Mutations in an antibody Fv modelled against a CdiI immunity protein

The target was a CdiI immunity protein domain-containing protein from Micromonosporaceae: MDLSRLPESMRRNIEERFARPPMETVSRFLGAHFNDAESFEEARSDLERLAQTNIRVHQEALRALEIVIADPPAEPNAIARLVAWDANWGLDDESDAAALGFLREVARMLSAVIEQAPPGAQRWRWE

The starting Fv, with heavy and light chains each numbered sequentially: VH: QITLKESGPTLVKPTQTLTLTCTFSGFSLSTKGMRVSWIRQPPGKALEWLASIGNAGNIVYNPSLKSRLTVTKDTSKNQVVLTMTNMDPVDTATYYCARNDGPNLDYWGQGTLVTVSS VL: DIQMTQSPSSLSTSVGDRVTITCRASQDINKYLAWYQQKPGKAPKLLIYDASSLQSGVASRFSGSGSGTDFTFTISSLQPEDVATYFCQQNLLHPMTFGQGTKLEIK

A model of the two together, with the target as the first chain:
Amino acid sequence: MDLSRLPESMRRNIEERFARPPMETVSRFLGAHFNDAESFEEARSDLERLAQTNIRVHQEALRALEIVIADPPAEPNAIARLVAWDANWGLDDESDAAALGFLREVARMLSAVIEQAPPGAQRWRWE
Amino acid sequence: QITLKESGPTLVKPTQTLTLTCTFSGFSLSTKGMRVSWIRQPPGKALEWLASIGNAGNIVYNPSLKSRLTVTKDTSKNQVVLTMTNMDPVDTATYYCARNDGPNLDYWGQGTLVTVSS
Amino acid sequence: DIQMTQSPSSLSTSVGDRVTITCRASQDINKYLAWYQQKPGKAPKLLIYDASSLQSGVASRFSGSGSGTDFTFTISSLQPEDVATYFCQQNLLHPMTFGQGTKLEIK
Repeated sequence: MDLSRLPESMRRNIEERFARPPMETVSRFLGAHFNDAESFEEARSDLERLAQTNIRVHQEALRALEIVIADPPAEPNAIARLVAWDANWGLDDESDAAALGFLREVARMLSAVIEQAPPGAQRWRWE
Repeated sequence: QITLKESGPTLVKPTQTLTLTCTFSGFSLSTKGMRVSWIRQPPGKALEWLASIGNAGNIVYNPSLKSRLTVTKDTSKNQVVLTMTNMDPVDTATYYCARNDGPNLDYWGQGTLVTVSS
Repeated sequence: DIQMTQSPSSLSTSVGDRVTITCRASQDINKYLAWYQQKPGKAPKLLIYDASSLQSGVASRFSGSGSGTDFTFTISSLQPEDVATYFCQQNLLHPMTFGQGTKLEIK
């Protein structure tokens, strides 16, 4: 996408989103899609429905999740707290290791949802 | 203006089920990080967190009491309901509802004293 | 569960004095500690979160410090309206747990 051809307000919004720290992107995504869900399958179903027309949110979240999973914050319990408070998700084990497992499950789900999305769904085309 | 208020019976007999309602205003559970928590305080003892409920009905319970607790909500009325089964005199306490802003309990109701006595 | 231990359990001091209350966690809770004030007959009020961050609208004479397991709450100059019970609380993980409280009185 050629950002220089967009209105300045739209260009600025896009640049702000991509400059956002990966942890903040994951936090916003979990708050929007998991905080309100009664189950993992409900969250997945809602994201599948959105993916019929647009997968940009899914792509942004997956990219941020992959970064966080590969290089998690050094602060102890950062991921555990993200899951407990931003995803509003009770895990039997509230360790960072178990919380990272939950994030990997979310990443796997998003990858599958993106792969199954219709060709006409709006998407980012980045390399 | 953010407010929360607890309502329900003030006297319950042992073995009965307690039902308390938290009516809140000035905020929405649909805002990220917003939850309502139930907390109790037995006379002369520490506060004890019971449960928290968010917008989608995701409920986190204190594991020590989970088998006795049910929390539900009615978003159209801005209400959260606590049900606690098999009440015992040791459950005598002031019961509060409070708003979570993330992990922090930033606004509390005035509390209601529930006495469990035969 | 993470146990929170406050000291002292009660304190009586004079207007204008500096007040210090301590809270100890049974394990490392990083900075994830809050302080609450409960005046007689009233609802608890959040004063400090993340160990040292002052809640909006709270007087600057209140402060908190510490990390890990040992935390301190301070009133720099006690005012008559500060008569209350003060509680610490950890919110690192569920279940969130509270200290037993410190009752503060004026001599």

All structures and binding effects described here were computed predictions, not measurements.

The first candidate combined heavy p.Gly57Ser in CDR-H2 with light p.Met96Gln in CDR-L3. The glycine had grazed target Glu38, and the methionine had no consistent contact. The pair improved predicted affinity and became the parent. Heavy Ser57 brushed target Ala37 and Glu38, and light Gln96 just reached target Trp85. These faint contacts did not explain the gain, and the contributions could not be separated here.

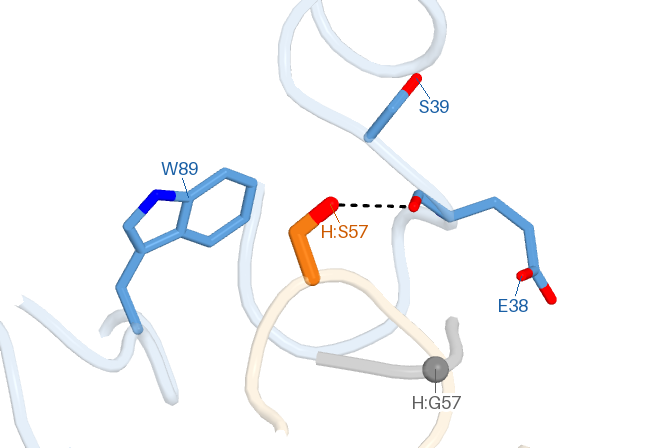
Heavy p.Gly57Ser near target Glu38, Ser39 and Trp89, with the old residue overlaid in gray, the new one in orange and target residues in blue. Each close-up shows one of several predicted models, with close polar atoms joined by dashes; only those that persist from model to model count as bonds in the text.

Heavy p.Pro103Asp replaced a CDR-H3 proline that rested against target Trp85. It appeared to impair predicted binding severely and was dropped. No reliable complex emerged, plausibly because a carboxylate is a poor substitute for a nonpolar ring beside an indole.

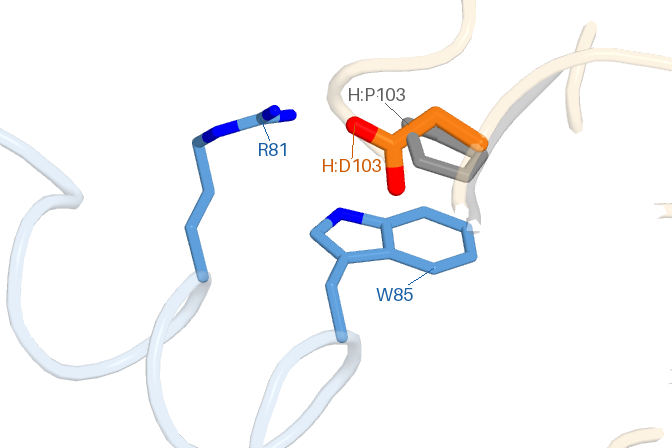
Heavy p.Pro103Asp overlaid on the parent's pose, with target Arg81 and Trp85.

Heavy p.Gly102Pro in CDR-H3 was paired with light p.Leu93Gly in CDR-L3. The glycine had skimmed target Trp85, while the leucine lay against target Asn77, Ala80 and Arg81. This variant was predicted to associate far less readily than the parent, and its placement was uncertain. Either a stiffened heavy loop or the loss of leucine packing could have been responsible.

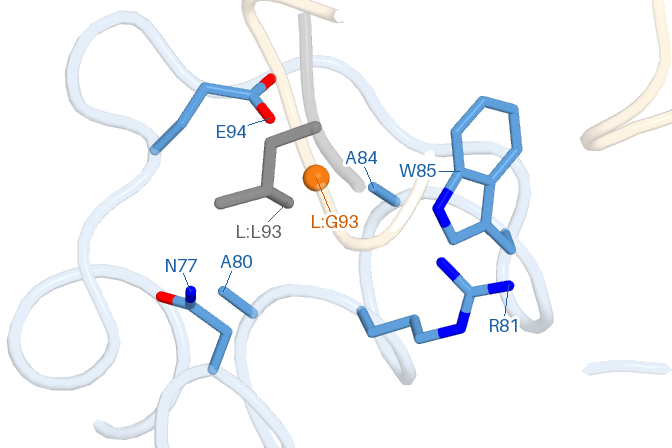
Light p.Leu93Gly among target residues including Asn77, Ala80 and Arg81.

Light p.His94Leu altered a CDR-L3 histidine that packed against target Trp85 and Glu94 and hydrogen-bonded to the glutamate through both backbone and side chain. The mutation greatly weakened modelled binding. No dependable contacts could be read, but leucine cannot form side-chain hydrogen bonds, suggesting that hydrophobic bulk alone was insufficient here.

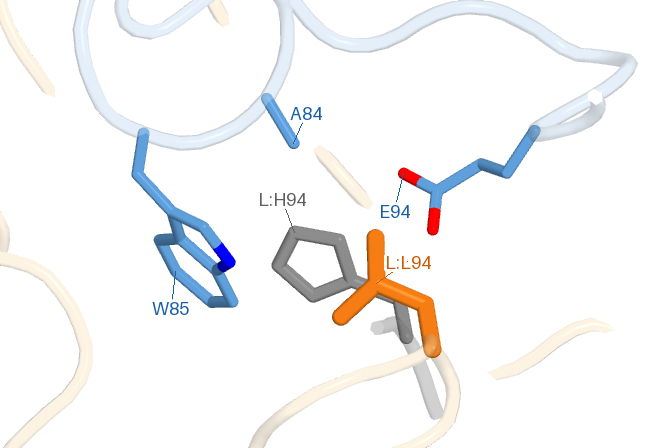
Light p.His94Leu overlaid on the parent's pose, with target Ala84, Trp85 and Glu94.

Heavy p.Asn58Ser shortened a CDR-H2 residue that leaned on target Trp89. Modelled in complex, the variant was seemingly a stronger binder, and it became the parent. Heavy Ser58 packed against target Asn88 instead. Elsewhere, heavy Lys32 gained contact with target Asp36, while heavy Asn55 gained packing against target Ala37 and a hydrogen bond to the backbone of target Asn35. The smaller polar side chain may have let the heavy loops settle closer to this stretch.

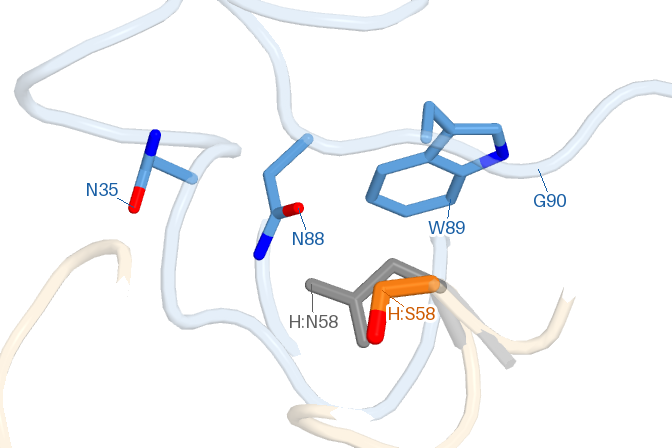
Heavy p.Asn58Ser with target Asn35, Asn88, Trp89 and Gly90.

Heavy p.Pro103Asp recurred in the new parent, where the proline still met target Trp85. Predicted affinity again fell sharply, and no credible binding mode was found. Aspartate thus seemed unsuitable with either residue at heavy position 58.

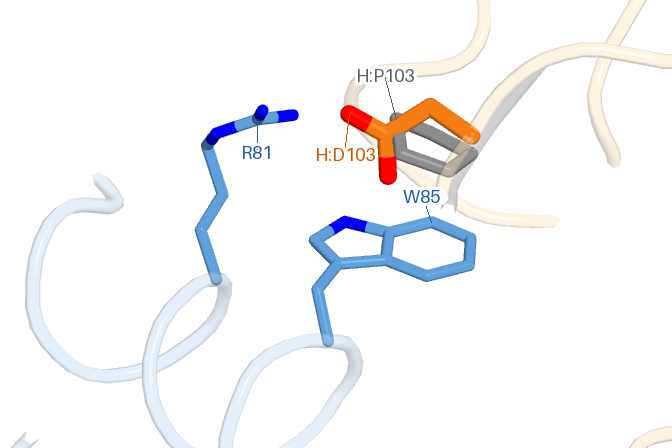
Heavy p.Pro103Asp overlaid on the updated parent's pose, with target Arg81 and Trp85.

Heavy p.Asn55Lys was combined with heavy p.Gly102Trp. The CDR-H2 asparagine had hydrogen-bonded to the backbone of target Asn35 and Ala37 and packed against Ala37 and Glu38, whereas the glycine only grazed target Trp85. Together they appeared to impair modelled binding greatly, leaving the complex unresolved. Lysine may have broken the short-range bonds despite the acidic surroundings, or tryptophan may have crowded the interface.

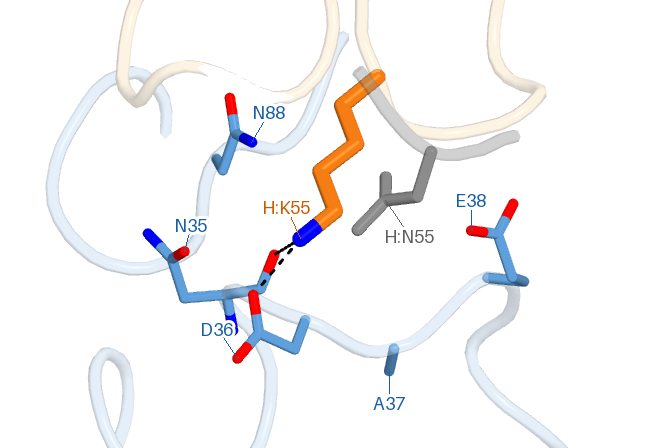
Heavy p.Asn55Lys with target Asn35 through Glu38 and Asn88.

Heavy p.Arg35Tyr exchanged a CDR-H1 arginine that lay against target Trp85. The variant was expected to associate much less readily than the parent and could not be placed reliably. A rigid, neutral ring perhaps could not reproduce the fit of a flexible cation beside the indole.

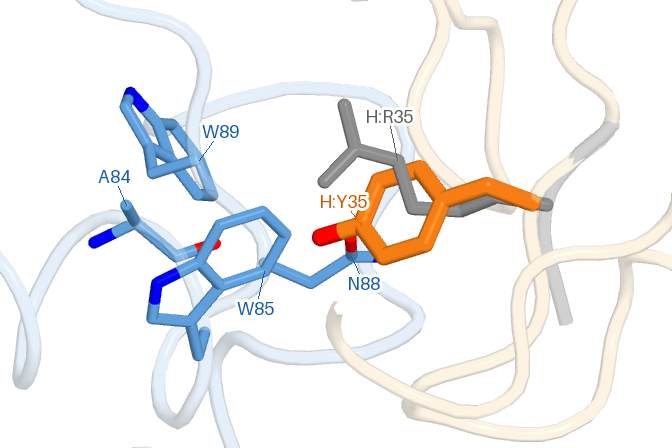
Heavy p.Arg35Tyr overlaid on the parent's pose, with target Ala84, Trp85, Asn88 and Trp89.

Heavy p.Val60Leu in CDR-H2 accompanied light p.Leu92Lys in CDR-L3. The valine had contacted target Gly90, while the leucine packed against target Asn77 and Arg81 and bonded to that arginine through its backbone. The pair strongly weakened computed binding and gave no trustworthy geometry. Repulsion between lysine and target Arg81 was one possible cause, and crowding at target Gly90 another.

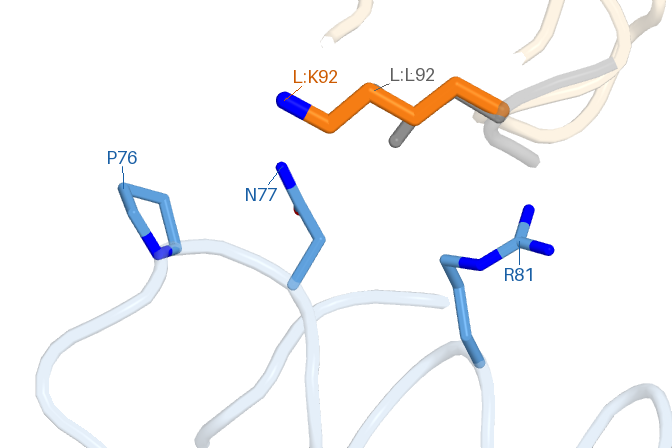
Light p.Leu92Lys overlaid on the parent's pose, with target Pro76, Asn77 and Arg81.

Light p.Tyr32Glu replaced a CDR-L1 tyrosine resting on target Arg81. In the model, this variant was seemingly a far weaker binder, with no settled orientation. Although glutamate could in principle pair with arginine, the broad aromatic surface probably mattered more, and nearby target Glu75 may have repelled the new charge.

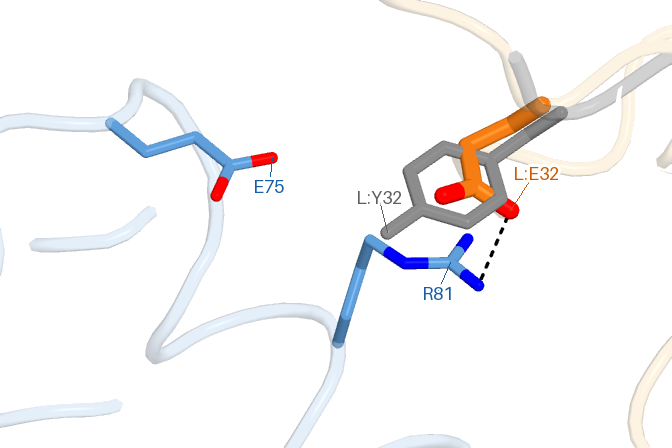
Light p.Tyr32Glu with target Glu75 and Arg81.

Heavy p.Ala56Tyr enlarged a CDR-H2 residue whose backbone hydrogen-bonded to target Glu38. Predicted affinity dropped steeply. The new contacts were indeterminate, but the ring may have been too large to permit that close backbone approach.

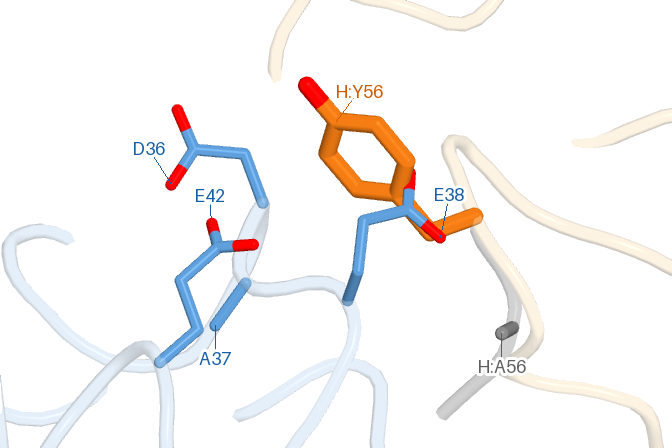
Heavy p.Ala56Tyr overlaid on the parent's pose, with target Asp36, Ala37, Glu38 and Glu42.

Heavy p.Ser57Val came with light p.His94Tyr. In this parent the serine packed against target Trp89, bonded through its hydroxyl to the backbone of target Ala37, and shared a main-chain hydrogen bond with target Gly90. The histidine still engaged target Trp85 and Glu94. The combination appeared to impair predicted binding severely, and no convincing complex formed. Loss of the serine hydroxyl, replacement of the imidazole by a larger ring, or both could have accounted for this.

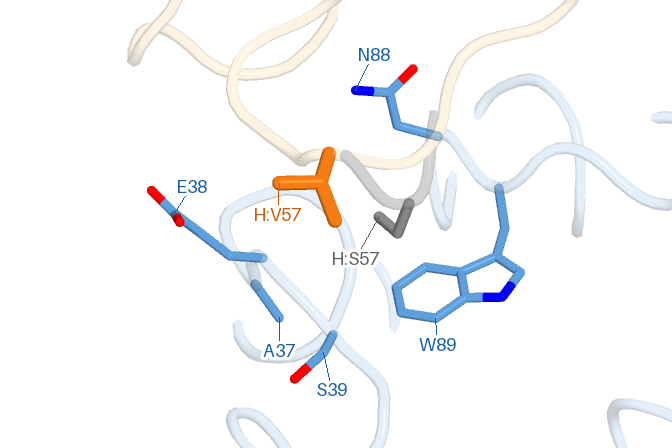
Heavy p.Ser57Val among target residues including Ala37, Glu38 and Trp89.

Heavy p.Ser57Gly restored the starting residue, removing the serine that engaged target Ala37, Trp89 and Gly90. The revertant was predicted to associate far less readily than the parent. Glycine made no persistent contact. Heavy Ala56 gained packing against target Asp36 and Ala37, but heavy Lys32 lost its packing against target Asn35 and Asp36, and heavy Gly33 lost its backbone bond to target Asn35. This isolated the serine's value in this parent and suggested that it also helped position CDR-H1.

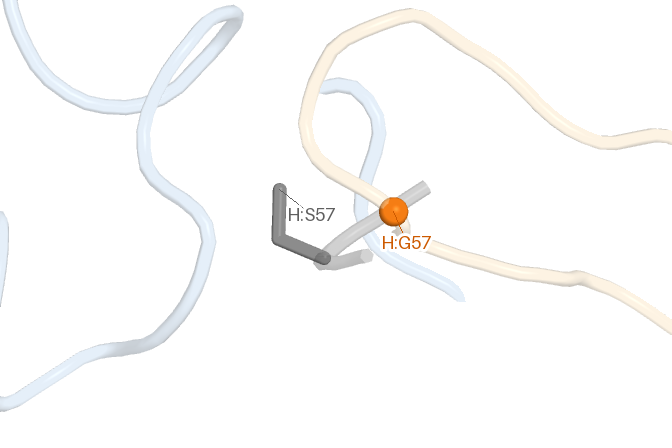
Heavy p.Ser57Gly with the parent overlaid on the new pose and no target residue near enough to be drawn.

Heavy p.Ser57Thr and light p.Tyr32Arg changed that same serine and the tyrosine lying against target Arg81. They greatly weakened modelled binding, and the arrangement of the complex was uncertain. Threonine kept a hydroxyl but added a methyl group that might not have fitted, while the new arginine might have repelled target Arg81.

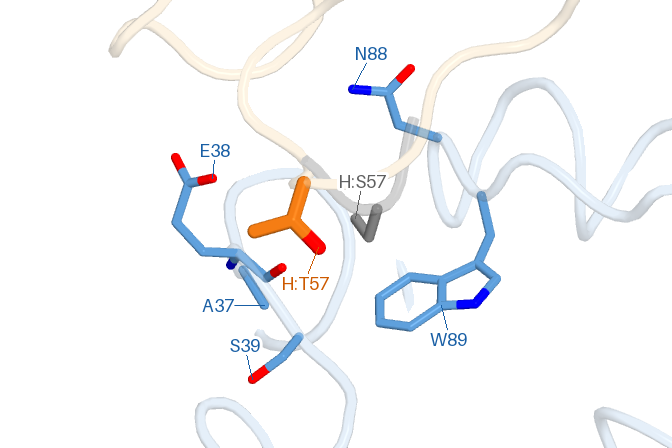
Heavy p.Ser57Thr overlaid on the parent's pose, with target residues including Ala37, Glu38 and Trp89.

Heavy p.Pro103Thr put an uncharged polar residue in place of the proline on target Trp85. As modelled, the variant was seemingly a much weaker binder and had no well-defined placement. Since threonine and aspartate both fared poorly, charge alone was an unlikely explanation, and proline's ring packing or backbone constraint probably mattered.

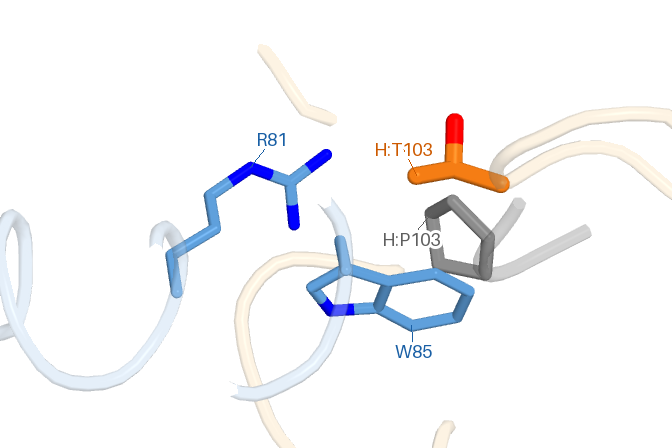
Heavy p.Pro103Thr with target Arg81 and Trp85.

Light p.Pro95Arg replaced a CDR-L3 proline that had no consistent target contact. It greatly improved predicted affinity and was retained. Light Arg95 hydrogen-bonded to the backbone of target Asp92 and engaged target Glu94 through packing, a salt bridge and a bond from its own backbone. Light His94 gained packing against target Ala84 and a bond to its backbone. Heavy Ser58 traded packing against target Asn88 for a bond to that residue's backbone, while heavy Ser57 lost its bonds to target Ala37 and Gly90. A long cation reaching this acidic loop probably outweighed those losses.

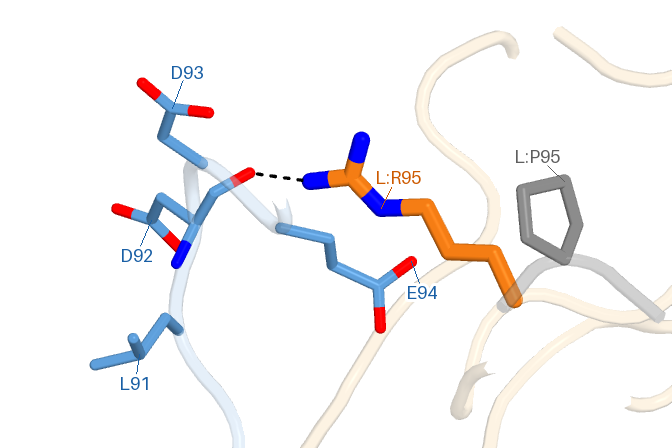
Light p.Pro95Arg with target Leu91, Asp92, Asp93 and Glu94.

The best design carried heavy p.Gly57Ser and p.Asn58Ser with light p.Pro95Arg and p.Met96Gln, and was predicted to bind far better than the starting Fv: VH: QITLKESGPTLVKPTQTLTLTCTFSGFSLSTKGMRVSWIRQPPGKALEWLASIGNASSIVYNPSLKSRLTVTKDTSKNQVVLTMTNMDPVDTATYYCARNDGPNLDYWGQGTLVTVSS VL: DIQMTQSPSSLSTSVGDRVTITCRASQDINKYLAWYQQKPGKAPKLLIYDASSLQSGVASRFSGSGSGTDFTFTISSLQPEDVATYFCQQNLLHRQTFGQGTKLEIK

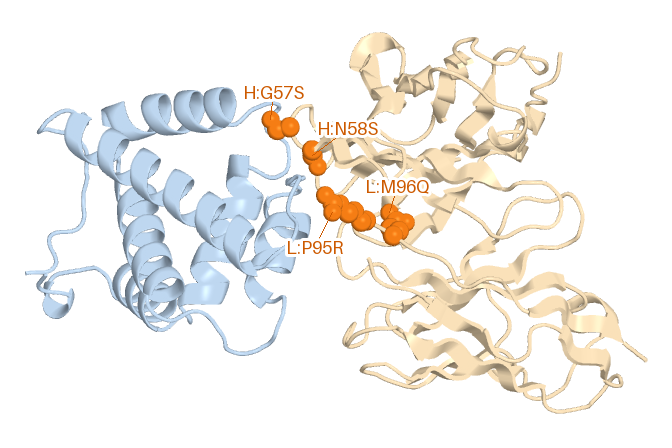
The final complex, with the target in pale blue, the binder in pale orange and side chains differing from the start as orange spheres.

Overall, the predictions favored arginine at light 95, facing target Asp92 and Glu94, and serines at heavy 57 and 58, beside target Asn88 and Trp89. Around the target helix bearing Arg81 and Trp85, they favored keeping the ring of heavy Pro103, the aromatic light Tyr32, the hydrogen-bonding light His94 and the long, cationic heavy Arg35, which finally bonded to target Asn88. Beside target Glu38, the small heavy Ala56 was preferred to tyrosine. Polar heavy Asn55 and aliphatic heavy Val60, light Leu92 and light Leu93 also carried the interface but were changed only in pairs, as was light position 96. Salt bridges from heavy framework Lys66 and Lys73 to target Asp92 and Glu38, respectively, went untested. The predictions argued against large side chains in the closely fitted part of CDR-H2, removing the serine at heavy 57, and exchanging the rings packed against the target helix for acidic, small polar or aliphatic residues.